The target is a bacterial polymerase nucleotidyl transferase domain-containing protein.

Target sequence: MLTSGEILTFLRNNKLTLKNKYFVTEIGLFGSFARDEQNENSDIDFLVIFEPDTPDLYSVEKELKEYLKNHFNREVDISAKKWINPVFKPLILKEAVYA

Starting antibody Fv, numbered sequentially along each chain: VH: EVKLVESGGGLVQPGGSRKLSCAASGFTFSSYDMAWVRQAPGKGPEWVAFIFDRAGFAYYADTVTGRFTISRENAKNTLYLEMSSLRSEDTAMYYCARDLDPYYPDGIFGYWGQGTSVTVSS VL: DVVMTQTPLSLPVSLGDQASISCRSSQSLLHSDGDTYLHWYLQKPGQSPKLLIYKVSNRASGVPDRFSGSGSGTDFTLKISRVEAEDLGVYFCSQSNYGPITFGGGTKLEIK

Computed backbone of the complex, before any changes:
Amino acid sequence: MLTSGEILTFLRNNKLTLKNKYFVTEIGLFGSFARDEQNENSDIDFLVIFEPDTPDLYSVEKELKEYLKNHFNREVDISAKKWINPVFKPLILKEAVYA
Amino acid sequence: EVKLVESGGGLVQPGGSRKLSCAASGFTFSSYDMAWVRQAPGKGPEWVAFIFDRAGFAYYADTVTGRFTISRENAKNTLYLEMSSLRSEDTAMYYCARDLDPYYPDGIFGYWGQGTSVTVSS
Amino acid sequence: DVVMTQTPLSLPVSLGDQASISCRSSQSLLHSDGDTYLHWYLQKPGQSPKLLIYKVSNRASGVPDRFSGSGSGTDFTLKISRVEAEDLGVYFCSQSNYGPITFGGGTKLEIK
Repeated sequence: MLTSGEILTFLRNNKLTLKNKYFVTEIGLFGSFARDEQNENSDIDFLVIFEPDTPDLYSVEKELKEYLKNHFNREVDISAKKWINPVFKPLILKEAVYA
Repeated sequence: EVKLVESGGGLVQPGGSRKLSCAASGFTFSSYDMAWVRQAPGKGPEWVAFIFDRAGFAYYADTVTGRFTISRENAKNTLYLEMSSLRSEDTAMYYCARDLDPYYPDGIFGYWGQGTSVTVSS
Repeated sequence: DVVMTQTPLSLPVSLGDQASISCRSSQSLLHSDGDTYLHWYLQKPGQSPKLLIYKVSNRASGVPDRFSGSGSGTDFTLKISRVEAEDLGVYFCSQSNYGPITFGGGTKLEIK
């Protein structure tokens, strides 16, 4: 069964690809995988912060989603942000595991 | 046209529970962060809870932490607020609100529903 | 929590008047990103609040240019250059620079 550790290891090993091809500045895991509550059918939930000047973010998000889906061979959801106001940061750190 | 329609309000006794719903249409619901904001009669609005476009991250005002749960079903375009251990100070009109920009969750509530009334009374 | 204080509580006007509403915050709303997270909402009688102005001076979509916002730091003003009947209601300021997000108590714009 796929684990959060395996996902995080992949993300860490591919940080340059994520940055250079997909404009990713930060990526974290949340949802069932972050809580170690996943099963064989669980979607992988990512929180992704993109470079603020990323053009056509909808297309970039779609391409990133397909990249991750193809690697992990299961459904992926991406919460796409360009910035997170400090109001939310403490709760994000409580809920998400960053690569 | 962006449309948010709340339901599930009503009269409830102290200590009781209630689940509110907000039906969303006219936009890609799964792309937007959402909030609940309440307004007691004659008072200014009070933010209650916030949830990211994905159902894994949420946060709450101190006044409701541990008693309320915000959630969403993106496949059904629906936002929820489960309320428990209700108190008289929870009496208010409850509004579903959408953040202005899907990429910059700045707590700027660009769209509000019509509201649903919750009255907590003995 | 950041306290938002509005004055006046009630502002009686005649149609066509200028109107000016003040909002003061207990802490500076200038963020390190260079933006100031102060916003204005209008709640018309019997309706929910609607966004008018965000980040001090940016008009939301569909808001007439007779509405303008100004201010910095802790002191902010909403101006209406010529009040129309559709402008009547309660105006709220709000901040989203610090958690929790907080609102003012409101200023009721009403006919003399």

All structures here are computed rather than measured, as is every judgment of whether a mutation helps or hurts binding.

With heavy D33N and heavy Y103F together, interaction with the target is predicted to be disfavoured. In the baseline, heavy D33 forms a salt bridge with target K81, while heavy Y103 in CDR-H3 lies against target L57, A80 and K82. The mutant removes a charge from one and a hydroxyl from the other, and cannot be placed reliably on the target. Losing the salt bridge is a plausible cause, but the two effects cannot be separated.

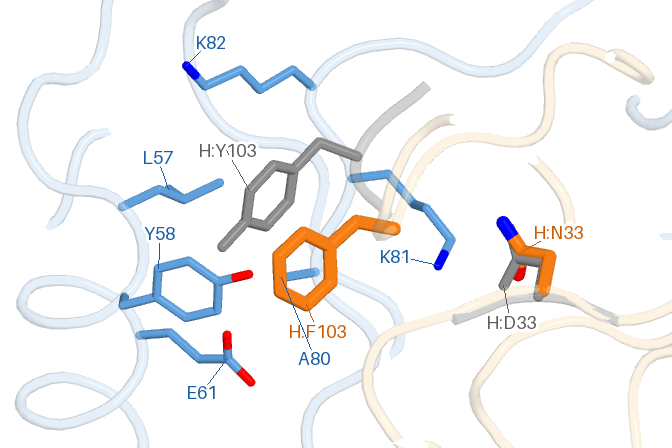
Heavy D33N and Y103F, laid onto the baseline pose near target L57, A80, K81 and K82, with old side chains gray, new ones orange and target residues blue. Only one of the repeated predictions is pictured each time, with dashes for its possible hydrogen bonds; some don't hold up in repeat predictions, and the text doesn't count them.

Next comes heavy R54S, which greatly enhances predicted binding. The CDR-H2 arginine reaches across target F30, D77 and S79 and hydrogen-bonds to the backbone of I78; serine simply rests against target S79. Heavy F57 loses touch with target L91, but heavy D53 gains a hydrogen bond to the target A80 backbone, heavy Y103 reaches target K81 and heavy P105 reaches target I84. The shorter side chain probably lets the loops settle closer to the target strand. This mutant becomes the baseline.

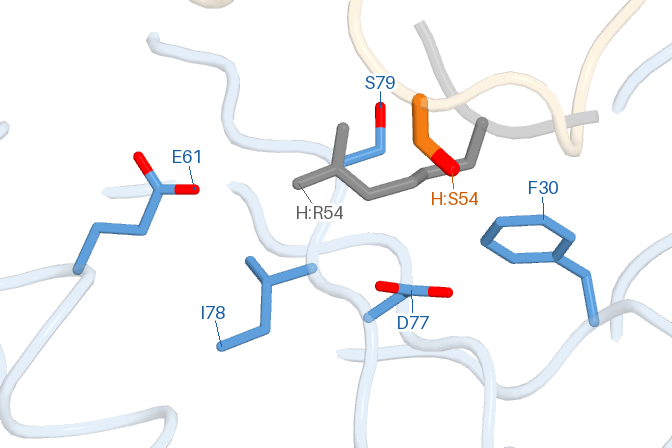
Heavy R54S beside target F30, D77, I78 and S79.

If heavy P105S is introduced, the computed verdict is a large improvement. Serine keeps proline's packing against target I84 and F88 and its main-chain hydrogen bond with N85, then adds hydrogen bonds to target K81 and the W83 backbone. Heavy F57 also recovers target L91. Proline has neither a hydroxyl nor a backbone NH, so serine seems better equipped to pair with this target loop. The mutation is carried forward.

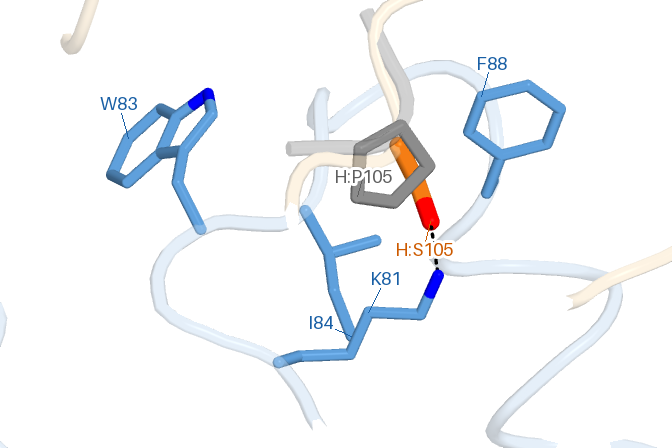
Heavy P105S among target K81, W83, I84 and F88.

For heavy Y59K with heavy Y103N, the predicted call is far worse. Heavy Y59 covers target F88 and L91 on a hydrophobic helix face, and heavy Y103 spans target L57 and A80 through K82. No dependable complex emerges for the mutant. Replacing two packing rings with a charge and a small amide probably sacrifices nonpolar contact, though either could be mainly responsible.

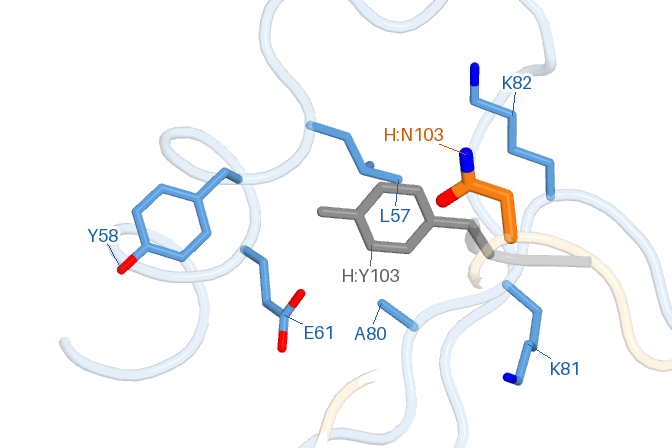
Heavy Y103N near target L57, A80, K81 and K82.

Against the baseline, heavy Y104F loses on predicted affinity. Both rings lie against target K82 and W83, and only the hydroxyl is gone. The contacts do not explain the loss.

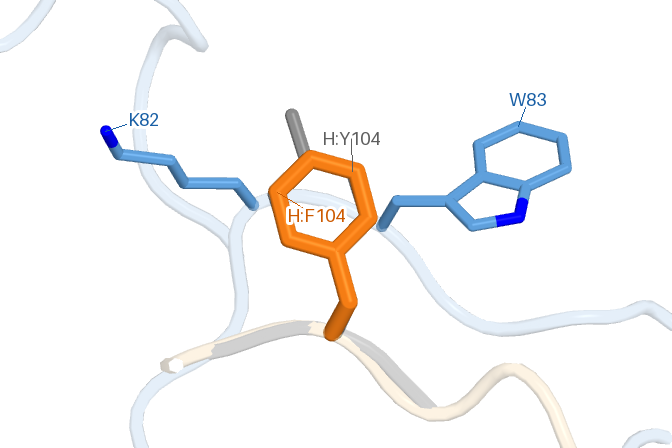
Heavy Y104F beside target K82 and W83.

With heavy S105D and light S96A, the modelled interaction is strongly disfavoured. Heavy S105 hydrogen-bonds to target K81, W83 and N85 and sits against I84 and F88, while light S96 in CDR-L3 makes a backbone hydrogen bond to target N85. The mutant's position on the target is unresolved. Alanine could in principle keep a backbone bond, which puts suspicion on the aspartate, but this pair alone cannot settle it.

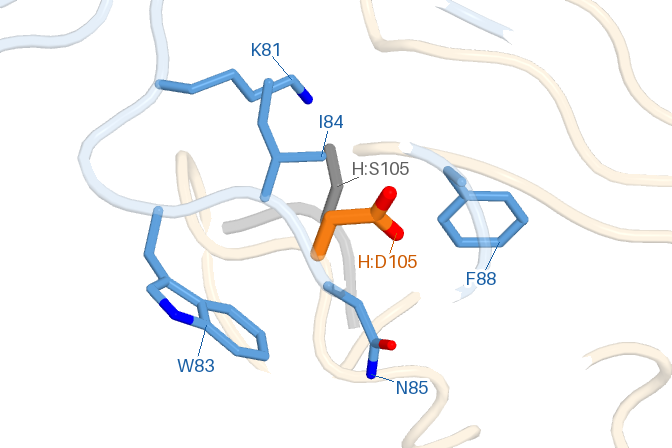
Heavy S105D near target K81, W83, I84, N85 and F88.

Here heavy Y103E is examined, and it sharply diminishes predicted binding. The tyrosine packs between target L57 and the A80 to K82 stretch, pairing its backbone with K82. Glutamate might seem a good partner for the two target lysines, yet no convincing pose results. I infer that this site values a broad ring against leucine and the lysines' aliphatic stems more than a complementary charge.

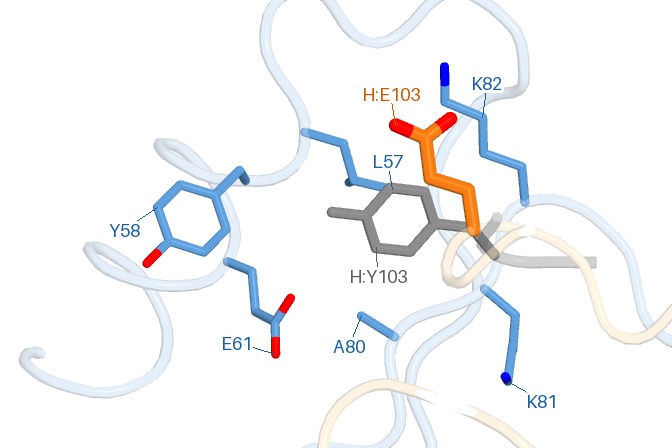
Heavy Y103E near target L57, E61, A80, K81 and K82.

If light Y98G is made, the computed verdict is impairment. Tyrosine and glycine alike only graze target V87, but elsewhere light Y37 loses its hydrogen bond to target W83 and heavy F57 loses target L91. The tyrosine may support the shape of the binding site, which a flexible glycine would do poorly.

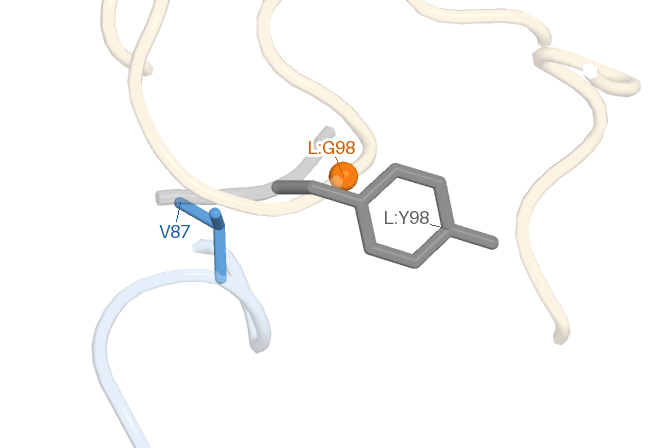
Light Y98G beside target V87.

For heavy S54G with heavy Y104F, the prediction is far worse. In the current baseline, heavy S54 hydrogen-bonds to the target I78 backbone, whereas glycine only brushes target I78 and S79. Heavy F104 keeps the ring's contacts with target K82 and W83, but heavy D53 loses its hydrogen bond to target S79 and heavy Y103 its packing against target K82. Since heavy Y104F alone costs less, glycine probably adds damage, perhaps by removing the hydroxyl and loosening CDR-H2.

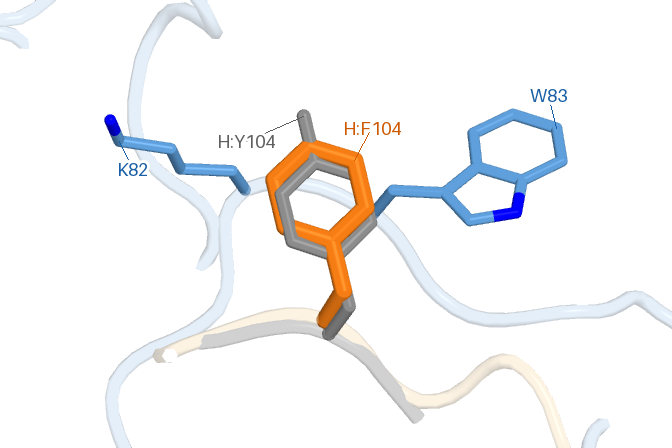
Heavy Y104F against target K82 and W83.

Against the baseline, heavy S105D on its own loses heavily on predicted affinity. Serine's close fit with target K81 and the W83 to N85 loop gives way to no reliable pose, so the aspartate is enough to do this without light S96A. Despite the nearby target lysine, a carboxylate is probably too large, or too costly to bury, beside target I84 and F88.

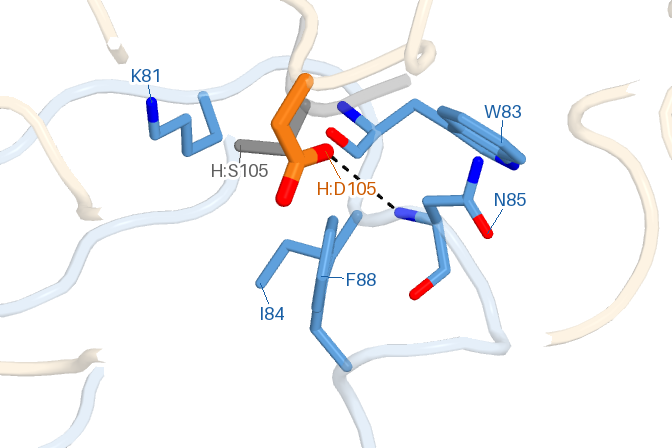
Heavy S105D among target K81, W83, I84, N85 and F88.

With heavy F52Y, interaction is predicted to be strongly disfavoured. This CDR-H2 phenylalanine nestles among target K81, I84, F88 and I92, and the tyrosine mutant cannot be docked with confidence. One added hydroxyl is the whole difference, suggesting a snug, largely nonpolar pocket with neither room nor a partner for it.

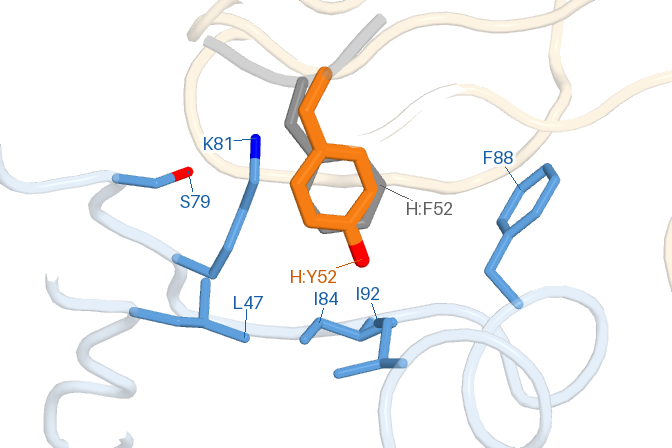
Heavy F52Y near target L47, K81, I84, F88 and I92.

Next, heavy Y104N and light H31Y are examined together, and they enhance predicted binding. Heavy Y104 lies against target K82 and W83, while asparagine only skims target K81 through W83. Light H31 in CDR-L1 rests on target P86, while tyrosine finds no consistent partner. Heavy F52 also loses target I92. These thinner contacts do not account for the gain, and neither mutation can be credited alone. Both enter the baseline.

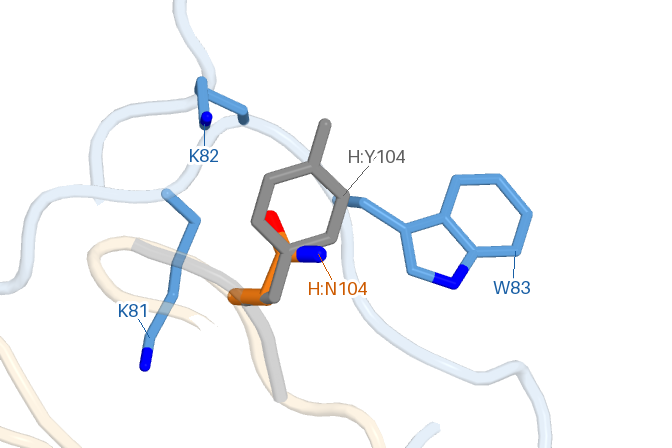
Heavy Y104N beside target K81, K82 and W83.

If heavy D53L is introduced, the computed verdict is impairment. Aspartate hydrogen-bonds to target S79 and the A80 backbone and forms a salt bridge with K81; leucine merely leans on target K81. Heavy F52 regains target I92, while heavy F57 loses target L91. Nonpolar packing is apparently a poor exchange for three polar interactions along this strand.

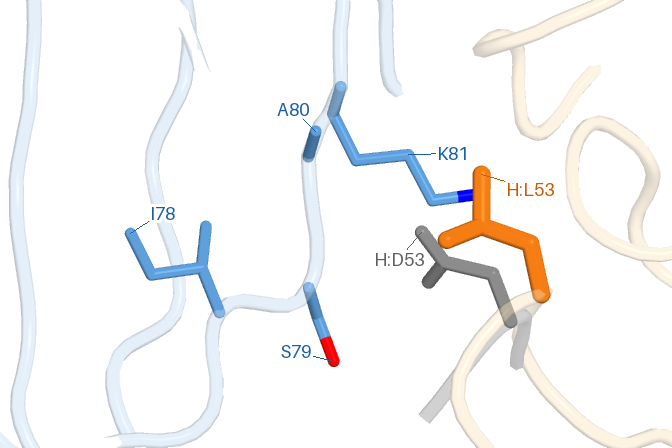
Heavy D53L along target S79, A80 and K81.

For heavy D53L with heavy Y103R, the predicted call is far worse. The mutant gives up both the aspartate's bonds to target S79, A80 and K81 and the ring against target L57, A80 and K82, and has no trustworthy pose. Heavy D53L alone is milder, so arginine probably adds to the harm, perhaps by bringing positive charge near the target lysines.

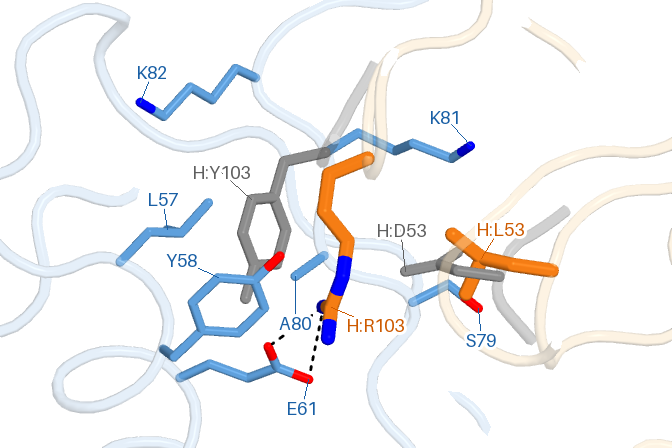
Heavy D53L and Y103R near target L57, S79, A80, K81 and K82.

Against the baseline that now carries heavy N104 and light Y31, heavy S105D loses heavily on predicted affinity. Serine still bonds to target K81, W83 and N85, and aspartate again leaves the complex unresolved. Shrinking the neighbouring side chain does not appear to make the carboxylate any more welcome.

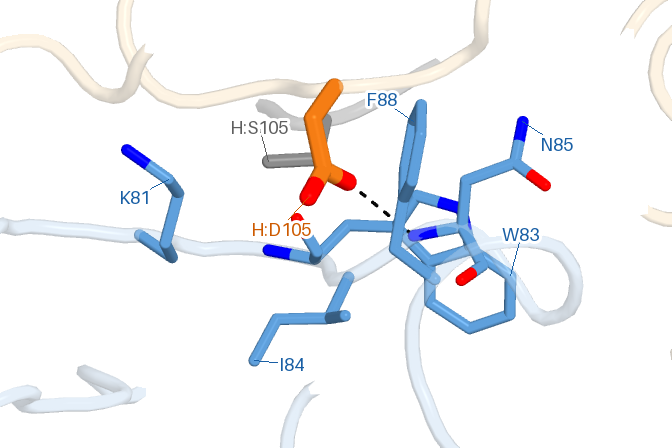
Heavy S105D beside target K81, W83, I84, N85 and F88.

The best design overall carries heavy R54S, P105S and Y104N with light H31Y. It has a confidently modelled interface and is predicted to bind far better than the starting antibody.

Final sequence: VH: EVKLVESGGGLVQPGGSRKLSCAASGFTFSSYDMAWVRQAPGKGPEWVAFIFDSAGFAYYADTVTGRFTISRENAKNTLYLEMSSLRSEDTAMYYCARDLDPYNSDGIFGYWGQGTSVTVSS VL: DVVMTQTPLSLPVSLGDQASISCRSSQSLLYSDGDTYLHWYLQKPGQSPKLLIYKVSNRASGVPDRFSGSGSGTDFTLKISRVEAEDLGVYFCSQSNYGPITFGGGTKLEIK

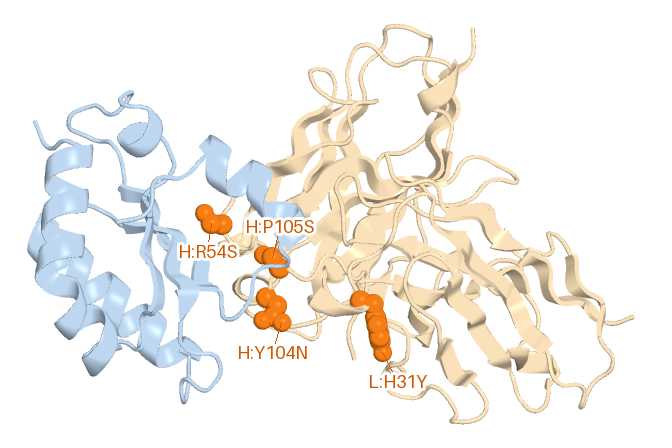
The final complex, with the target pale blue, the antibody pale orange and side chains that differ from the start as orange spheres.

What the predictions favor along the target's D77 to K81 strand is short, polar side chains. Heavy D33 and D53 both pair with target K81, and heavy S54, which hydrogen-bonds to target D77 in the final model, does much better than arginine. The adjoining target loop suits a small hydrogen-bonding serine at heavy 105, with heavy D106, light Y37 and light S96 adding bonds to target W83 and N85.

Aromatic rings carry the rest. Heavy F50, F52, F57 and Y59 cover the hydrophobic face around target I84, F88, L91 and I92, and heavy Y103 lies between target L57 and K82. Heavy 104 can do without a ring, at least alongside light Y31. The models argue against a hydroxyl on heavy F52, leucine at heavy 53, glycine at light 98 and probably heavy 54, and charge at heavy 103 or 105. Here a nearby target lysine is not reason enough to add an acid.